# An antibody Fv against a Nostoc STAS/SEC14 domain protein

Target, a STAS/SEC14 domain-containing protein from Nostoc: MVNIIDNLEQSYCVIQIGEEVTEQDTQNYLARFTHLINHQERIGFAFQYLGGKPRKSKAGEKMEGEWLRVHKKELEKYCLGIAMVTSPSIESLLKRIILKGAGKRLFGCDCELFYSLDKAEEWFKTRSQSR

Starting antibody Fv: VH: EVKLHQSGAELVNPGASVKISCKAPGYTSILEYIEWVKQRPGHGLEWIGEILPVTGLVNYNEKFKDKATFTADTSSNTAYMQLSSLTSDDSAVYYCAKIALRYWGQGTTVTVSS VL: DIELTQSPSSMYASLGERVTITCKASQDVHKRVNWFQQKPGKSPKTLIYHADNLNDGVPSRFSGSGSGQDYSLIISSLEFEDMGIYYCLQRYRYTTTFGGGTKLELK

Predicted complex (target, then binder):
């Protein structure tokens, strides 16, 4: 399950990710990312994990990887940052991603871990004000 | 690198319709806007609009909303533009493009006979 | 809609010269400006996107600059294959409009 909550006046979008992510879920949120990076001035993305590591299809994972490769330059220019809002079940994985700098290499923009959506929102507000 | 391949030149009668194809290979091409542009000598370039193939979402330039219709076939990575009620003003080279007009097709020449 | 004014409409330059082409928008377009080249009978070739980013496969003698309403394409040392027509375009939000073009010819 993937649910998308737009907060475009505050320059961010929340992607709520459950433990099961279908290929259709992946297509839907990547289509939203494409729309936002093409039509908004700058936008932040918050991944809010509702449980443990999401189970994804091989096709979905491949699609995510290729989408990021194709759009890395656009993310560098238009993305305010990637916020990873953790849960207890996925925290250690997300910490490893952040500590290794893998997030910035993959997304082309800054990635940070947060324990609440409120803190991620504060982070986006600060970044939207520094042009 | 992304390469866009368009269908061949068309010679058509006034009042007819024509359908131009744009094949955009790549695993994520259905997640990228395909954009359409008209070019006539002496009239410059005109943006016709765009389609997001995976959803079918379209945005038309107001000038072309009654002239052009966009569709896409996600199974073949092909976008289409249909032009209706053709007149001599529709004789032009038509391009498809993607990723904010960073990559362009080779163009399709449409000639409306007199 | 957003108007783009290119200058000059045509120009002559010699091999090795520095060439600058300008594009003025009627309002702030937030660097959502591309530059492309078109040679006779050929499809457009994007040179610069987002005002100052070199597109894949484009020689490093091309560069772009600008912000707000004022943008430039620069060719640092003109080469024989650089002849053609140069266009700017803007893609701010949901609109796309084109400049009138600049024809670049060798002296």
């Amino acid at each position: 399950m993937v649910n998308i909550i737009d907060n475009l006046e505050q320059s961010y979008c929340v992607i709520q990710i459950g433990e099961e992510v279908t290929e259709q879920d992946t297509q839907n949120y990547l289509a939203r990312f494409t729309h936002l990076i093409n039509h908004q001035e700058r936008i932040g993305f918050a991944f809010q994990y509702l449980g443990g590591k999401p189970r994804k299809s091989k096709a979905g994972e491949k699609m995510e990887g290729e989408w990021l490769r194709v759009h890395k330059k656009e993310l560098e220019k238009y993305c305010l940052g990637i916020a990873m809002v953790t849960s207890p079940s996925i925290e250690s994985l997300l910490k490893r991603i952040i500590l290794k700098g893998a997030g910035k290499r993959l997304f082309g923009c800054d990635c940070e871990l947060f324990y609440s959506l409120d803190k991620a929102e504060e982070w986006f507000k600060t970044r939207s004000q520094s042009r | 690198e992304v390469k866009l391949h368009q269908s061949g030149a068309e010679l058509v009668n006034p009042g007819a319709s024509v359908k131009i194809s744009c094949k955009a290979p790549g695993y994520t091409s259905i997640l990228e806007y395909i954009e359409w542009v008209k070019q006539r000598p002496g009239h410059g370039l005109e943006w016709i609009g765009e389609i997001l193939p995976v959803t079918g979402l379209v945005n038309y330039n107001e000038k072309f909303k009654d002239k052009a219709t966009f569709t896409a076939d996600t199974s073949s990575n092909t976008a289409y533009m249909q032009l209706s009620s053709l007149t001599s003003d529709d004789s032009a080279v038509y391009y498809c493009a993607k990723i904010a007009l960073r990559y362009w097709g080779q163009g399709t020449t449409v000639t409306v006979s007199s | 809609d957003i108007e783009l004014t290119q200058s000059p409409s045509s120009m002559y330059a010699s091999l090795g010269e520095r060439v600058t082409i300008t594009c003025k928008a009627s309002q702030d377009v937030h660097k959502r400006v591309n530059w492309f080249q078109q040679k006779p009978g050929k499809s457009p070739k994007t040179l610069i996107y987002h005002a100052d980013n070199l597109n894949d496969g484009v020689p490093s003698r091309f560069s772009g600059s600008g912000s707000g309403q004022d943008y430039s394409l620069i060719i640092s040392s003109l080469e024989f294959e650089d002849m053609g027509i140069y266009y700017c375009l803007q893609r701010y939000r949901y609109t796309t409009t084109f400049g009138g073009g600049t024809k670049l010819e060798l002296k």

The site was a largely helical face of the target, spanning Gln27 to His39 and Ala59 to Tyr78, with loop residues Gln40 and Glu41 at one edge. Heavy-chain CDR-H1 lay against target Met63, Glu66 and Trp67, while the light chain met target His39, Glu41, Lys77 and Tyr78. Residues are numbered sequentially along each chain.

All structures and binding effects described here came from computation, not experiment. Each round was compared with the parent, the best design up to that point.

## CDR-H1 and the light-chain flank

In round 1, heavy-chain Thr28Leu + light-chain Asp56Asn + light-chain Arg91Lys was predicted to be harmless, ranking about level with the parent. Leucine kept the threonine's contacts with target Glu66 and Trp67 and added Val70. Lys91 rested against target His39, whereas the arginine had grazed Asn38, and position 56 engaged the target in neither form. Heavy-chain Tyr27 lost its hydrogen bond to the backbone of target Ala59, perhaps offsetting the gains. The parent was retained.

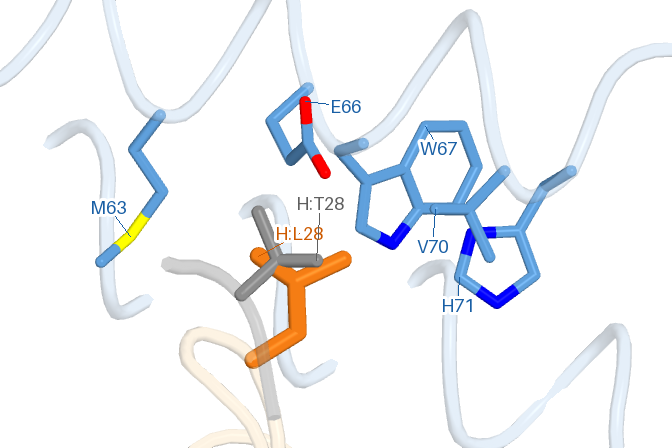
Heavy-chain Thr28Leu near target Glu66, Trp67 and Val70, with the old side chain in gray, the new one in orange and target residues in blue. Only one of the repeated predictions is pictured each time, with dashes for its possible hydrogen bonds; the text counts only contacts that most of the models share.

Round 2 tested light-chain Tyr49His, and predicted affinity was lower. This framework tyrosine had lain against target Lys73; the smaller histidine met Tyr78 instead. Light-chain His50 lost its hydrogen bond to Tyr78, and light-chain Arg32 its bond to the target Ile37 backbone. The larger ring may have helped to seat the light chain, and it was kept.

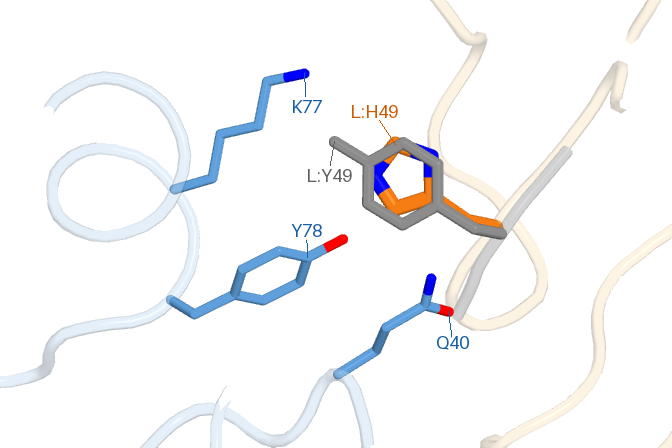
Light-chain Tyr49His with target Gln40, Lys77 and Tyr78, the old binder laid onto the new pose.

## CDR-H3 and target Glu74

Heavy-chain Ala100Arg, in round 3, was predicted to boost binding. Alanine had made no lasting contact, but arginine reached far enough to form a salt bridge with target Glu74 and a hydrogen bond to Asn38. These gains apparently outweighed the loss of a salt bridge between light-chain Asp52 and target Lys77. The variant became the parent.

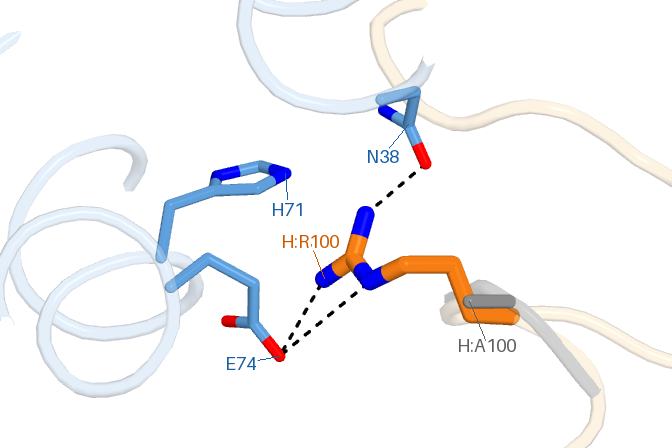
Heavy-chain Ala100Arg beside target Asn38, His71 and Glu74.

Round 4 combined heavy-chain Thr28Asn + Glu32Leu + Arg100Leu and was computed to be strongly unfavorable. Leu100 still touched target Asn38 and Glu74 but could supply neither the hydrogen bond nor the salt bridge. Asn28 kept target Glu66 and lost Met63, while Leu32 settled against Val70, which the glutamate had only brushed. The missing charge at position 100 was a plausible cause, although it was not isolated. None of these substitutions was kept.

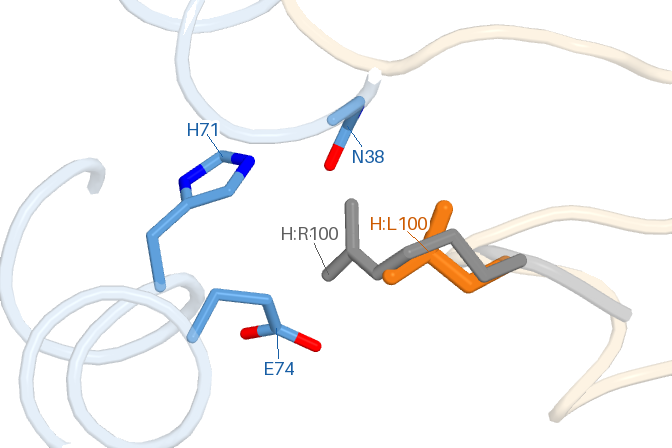
Heavy-chain Arg100Leu beside target Asn38, His71 and Glu74.

## The patch around target Met63

In round 5, heavy-chain Val54Met ranked far worse. Valine in CDR-H2 had only skimmed target Gln27 and Ala31, whereas methionine lay against both and reached Met63. However, heavy-chain Leu31 lost its contacts with target Ala31, Met63 and Trp67. In this parent, the longer side chain seemed to compete with Leu31 for the same surface, and the valine stayed.

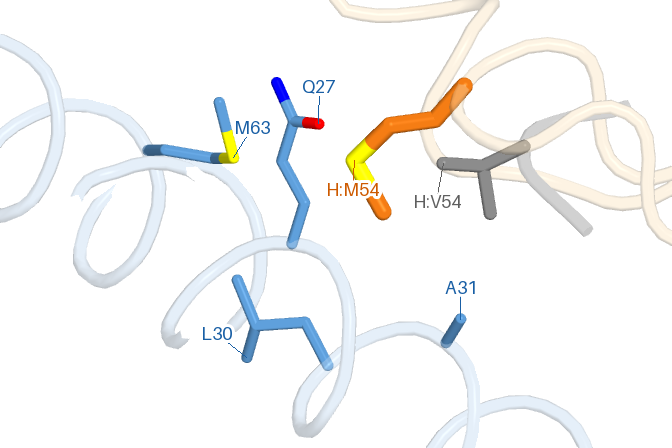
Heavy-chain Val54Met among target Gln27, Leu30, Ala31 and Met63.

Round 6 introduced heavy-chain Tyr27Phe + heavy-chain Leu31Asn + light-chain Asp56Thr, a set predicted to be very harmful. The variant could not be placed reliably on the target, so only the old contacts offered clues. Phenylalanine lacked the hydroxyl with which Tyr27 could bond to the target Ala59 backbone. Asparagine replaced a leucine nestled among target Leu30, Ala31, Met63 and Trp67, and threonine could not reproduce the salt bridge that Asp56 made to target Lys73 in this parent. Any of these might have mattered, and the set was discarded.

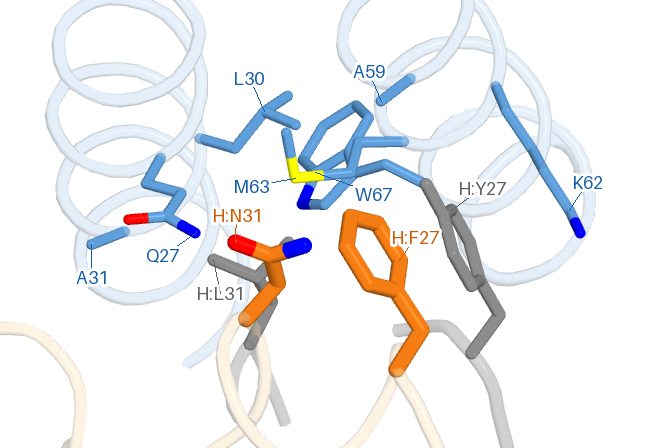
Heavy-chain Leu31Asn + Tyr27Phe with target Leu30, Ala59, Lys62, Met63 and Trp67.

## CDR-L3 and CDR-H1

Light-chain Arg93Asn, in round 7, was predicted to diminish binding. Arginine had made only glancing contact with target Asn38, His39 and Gln40, and asparagine made none that persisted. The neighboring light-chain Tyr94 traded its hydrogen bond to target His35 for one to Gln40. Such small shifts did not clearly explain the result. Arg93 was retained.

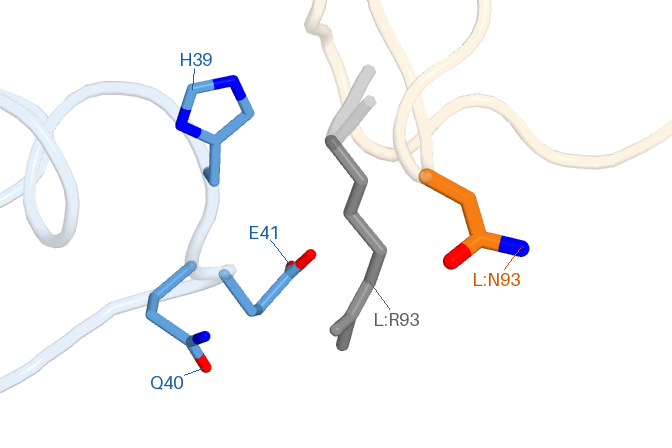
Light-chain Arg93Asn near target His39, Gln40 and Glu41.

Round 8 made the single substitution heavy-chain Leu31Gly, and predicted affinity was far lower. No dependable pose emerged. Glycine removed the side chain that had covered target Gln27, Leu30, Ala31, Met63 and Trp67, and it may also have loosened the loop. Together with round 6, this suggested that nonpolar bulk here anchored the heavy chain, and the leucine stayed.

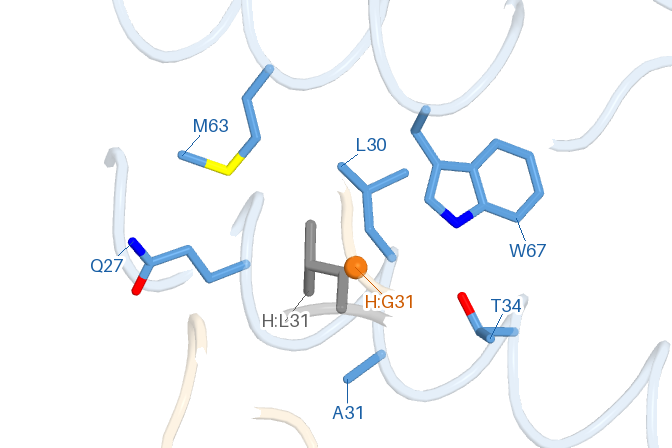
Heavy-chain Leu31Gly facing target Leu30, Ala31, Met63 and Trp67.

In round 9, light-chain Tyr94His was computed to be neutral. Tyrosine had touched target His35 and His39 and hydrogen-bonded to the former; histidine kept only the His39 contact. New contacts elsewhere, from heavy-chain Ile99 to target Val70 and light-chain Asn53 to target Lys77, may have compensated. The parent did not change.

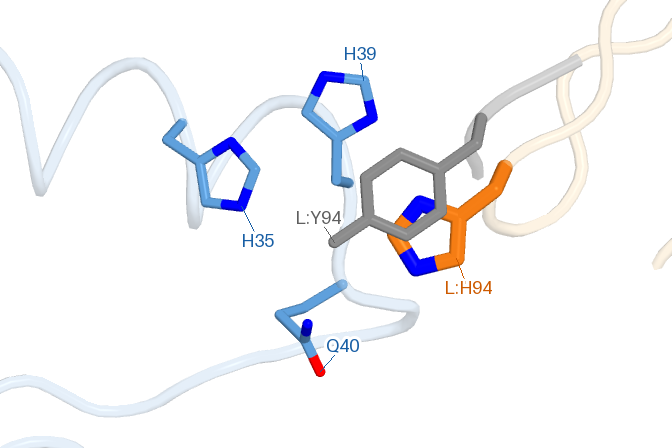
Light-chain Tyr94His beside target His35, His39 and Gln40.

## Target Lys77, Glu74 and His35

Round 10 brought heavy-chain Val58Ala + heavy-chain Leu101Pro + light-chain Lys31Glu, which were predicted to be helpful. Neither heavy-chain position engaged the target before or after. Light-chain Lys31 had also been idle, but glutamate formed a salt bridge with target Lys77, and the adjacent light-chain Arg32 gained hydrogen bonds to the backbone of target Ile37 and Asn38. Charge complementarity was the most visible explanation, though proline might also have shaped CDR-H3. All three substitutions were carried forward.

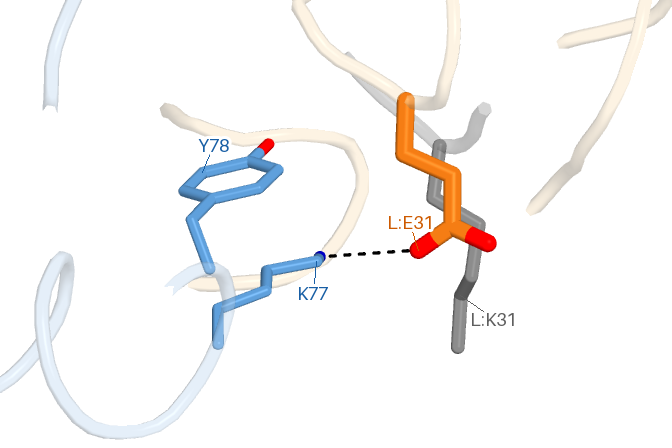
Light-chain Lys31Glu beside target Lys77 and Tyr78.

In round 11, heavy-chain Ile30Val + Leu52Thr + Arg100Ala ranked far worse. Returning to alanine abolished the salt bridge with target Glu74. Thr52 only grazed target Ala31, where leucine had rested, and Val30 lost a faint contact with Gln27. Heavy-chain Leu31 also came away from target Ala31 and Trp67. The outcome agreed with the benefit of arginine in round 3, but the other substitutions could have contributed. The parent stood.

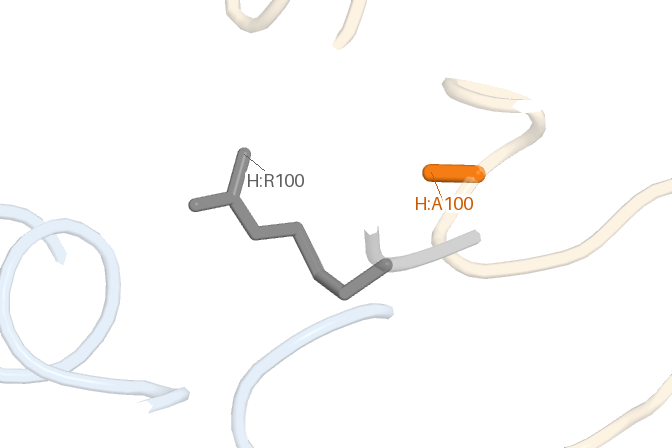
Heavy-chain Arg100Ala, with the old binder laid onto the new pose and no target residue near enough to be drawn.

Round 12, heavy-chain Tyr33Val + Leu52Phe + Arg100Ile, was predicted to diminish binding sharply. Its position on the target was too uncertain for new contacts to be read. Valine removed a ring that had spanned target Thr34, His35 and His39 and hydrogen-bonded to His35. Phenylalanine added bulk where leucine had met target Ala31, and isoleucine could not pair with Glu74. The causes could not be separated, and the set was dropped.

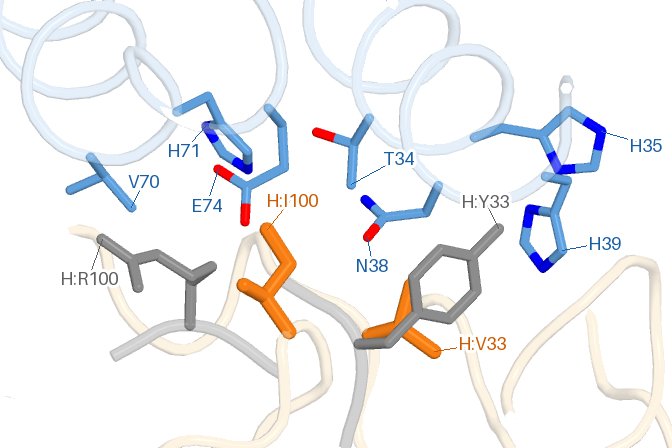
Heavy-chain Arg100Ile + Tyr33Val with target Thr34, His35, His39 and Glu74, the variant laid onto the earlier design's pose.

## Target Val70 and the loop at Gln40

In round 13, heavy-chain Glu32Val + Val54Met + Arg102Ser was computed to be favorable. Position 32 exchanged a hydrogen bond to target His71 for nonpolar contact with Val70. Met54 covered target Gln27, Leu30 and Met63, where valine had met Gln27 and Ala31. Ser102 gave up a salt bridge to target Glu74, but heavy-chain Arg100 kept its own.

As in round 5, methionine was accompanied by lost contacts at heavy-chain Leu31, here with target Leu30 and Ala31. This time, however, Leu31 held on to target Trp67 and gained Glu66, while heavy-chain Thr28 gained Val70. CDR-H1 had apparently shifted enough to make room, so the effect of Met54 seemed to depend on its surroundings. The variant became the parent.

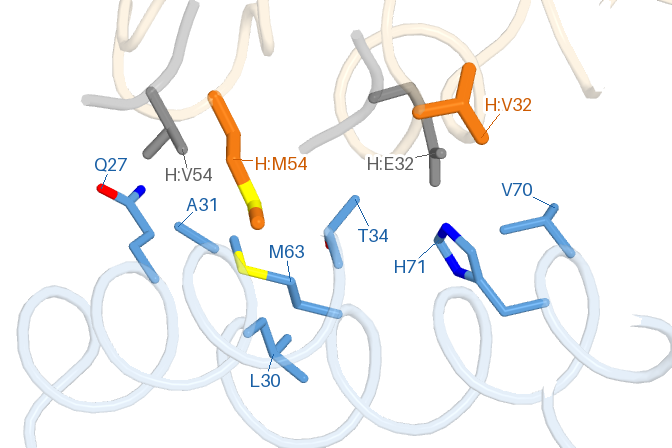
Heavy-chain Val54Met + Glu32Val with target Gln27, Leu30, Met63, Val70 and His71.

Round 14 tested heavy-chain Tyr27Val + light-chain Arg32Glu + light-chain Thr96Ser, and predicted affinity was much lower. Arg32 had hydrogen-bonded to the backbone of target Ile37, Asn38 and Gln40, where a helix ends and exposed carbonyls would suit a positive donor. Glutamate made only a hydrogen bond to target Tyr78. Val27 lost the tyrosine's contacts with target Lys62, Met63 and Glu66, and Ser96 lost a marginal one with His39. The first two substitutions were the likelier causes, and the parent was retained.

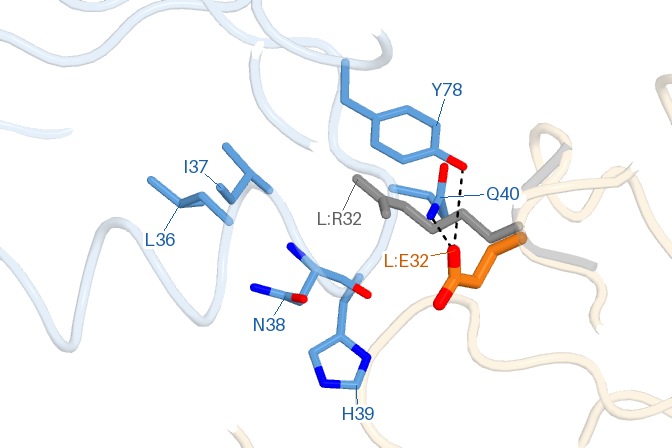
Light-chain Arg32Glu beside target Ile37, Asn38, Gln40 and Tyr78.

## The assembled interface

The best design was the parent established in round 13: VH: EVKLHQSGAELVNPGASVKISCKAPGYTSILVYIEWVKQRPGHGLEWIGEILPMTGLANYNEKFKDKATFTADTSSNTAYMQLSSLTSDDSAVYYCAKIRPSYWGQGTTVTVSS VL: DIELTQSPSSMYASLGERVTITCKASQDVHERVNWFQQKPGKSPKTLIYHADNLNDGVPSRFSGSGSGQDYSLIISSLEFEDMGIYYCLQRYRYTTTFGGGTKLELK

It carried heavy-chain Glu32Val + Val54Met + Val58Ala + Ala100Arg + Leu101Pro + Arg102Ser and light-chain Lys31Glu. It ranked far better than the starting Fv, and its interface was modelled with confidence.

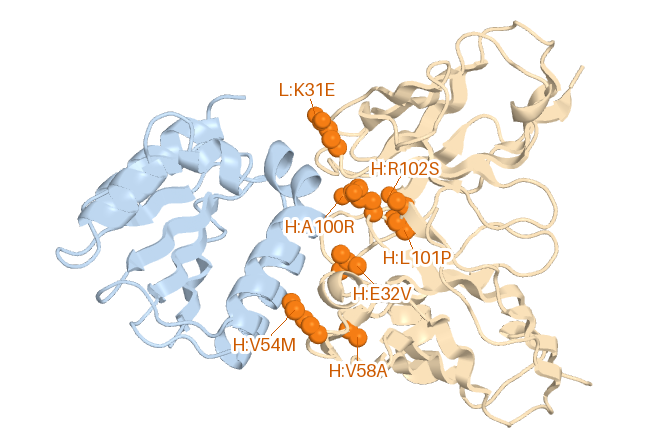
The final complex, with the target in pale blue, the binder in pale orange and side chains that differ from the start as orange spheres.

## What the target wants from a binder

The predictions favored nonpolar cover between the target's helices and complementary charges beside it. The best-isolated preferences were heavy-chain Leu31 against target Trp67 and heavy-chain Arg100 paired with target Glu74. Single substitutions also supported light-chain Tyr49, against target Lys73, and light-chain Arg93, which bridged to target Glu41 in the final model.

Evidence from combined substitutions favored an acid at light-chain 31 for target Lys77 and arginine at light-chain 32 for the target backbone around Asn38. It also pointed to tyrosines at heavy-chain 27 and 33, over target Met63 and His35 respectively, and valine at heavy-chain 32 against target Val70. Light-chain 94 tolerated either tyrosine or histidine.

The predictions argued against small or polar residues at heavy-chain 31, uncharged ones at heavy-chain 100 and charge reversal at light-chain 32. Methionine at heavy-chain 54 was favored only alongside other substitutions, in a design where CDR-H1 kept its hold on target Trp67.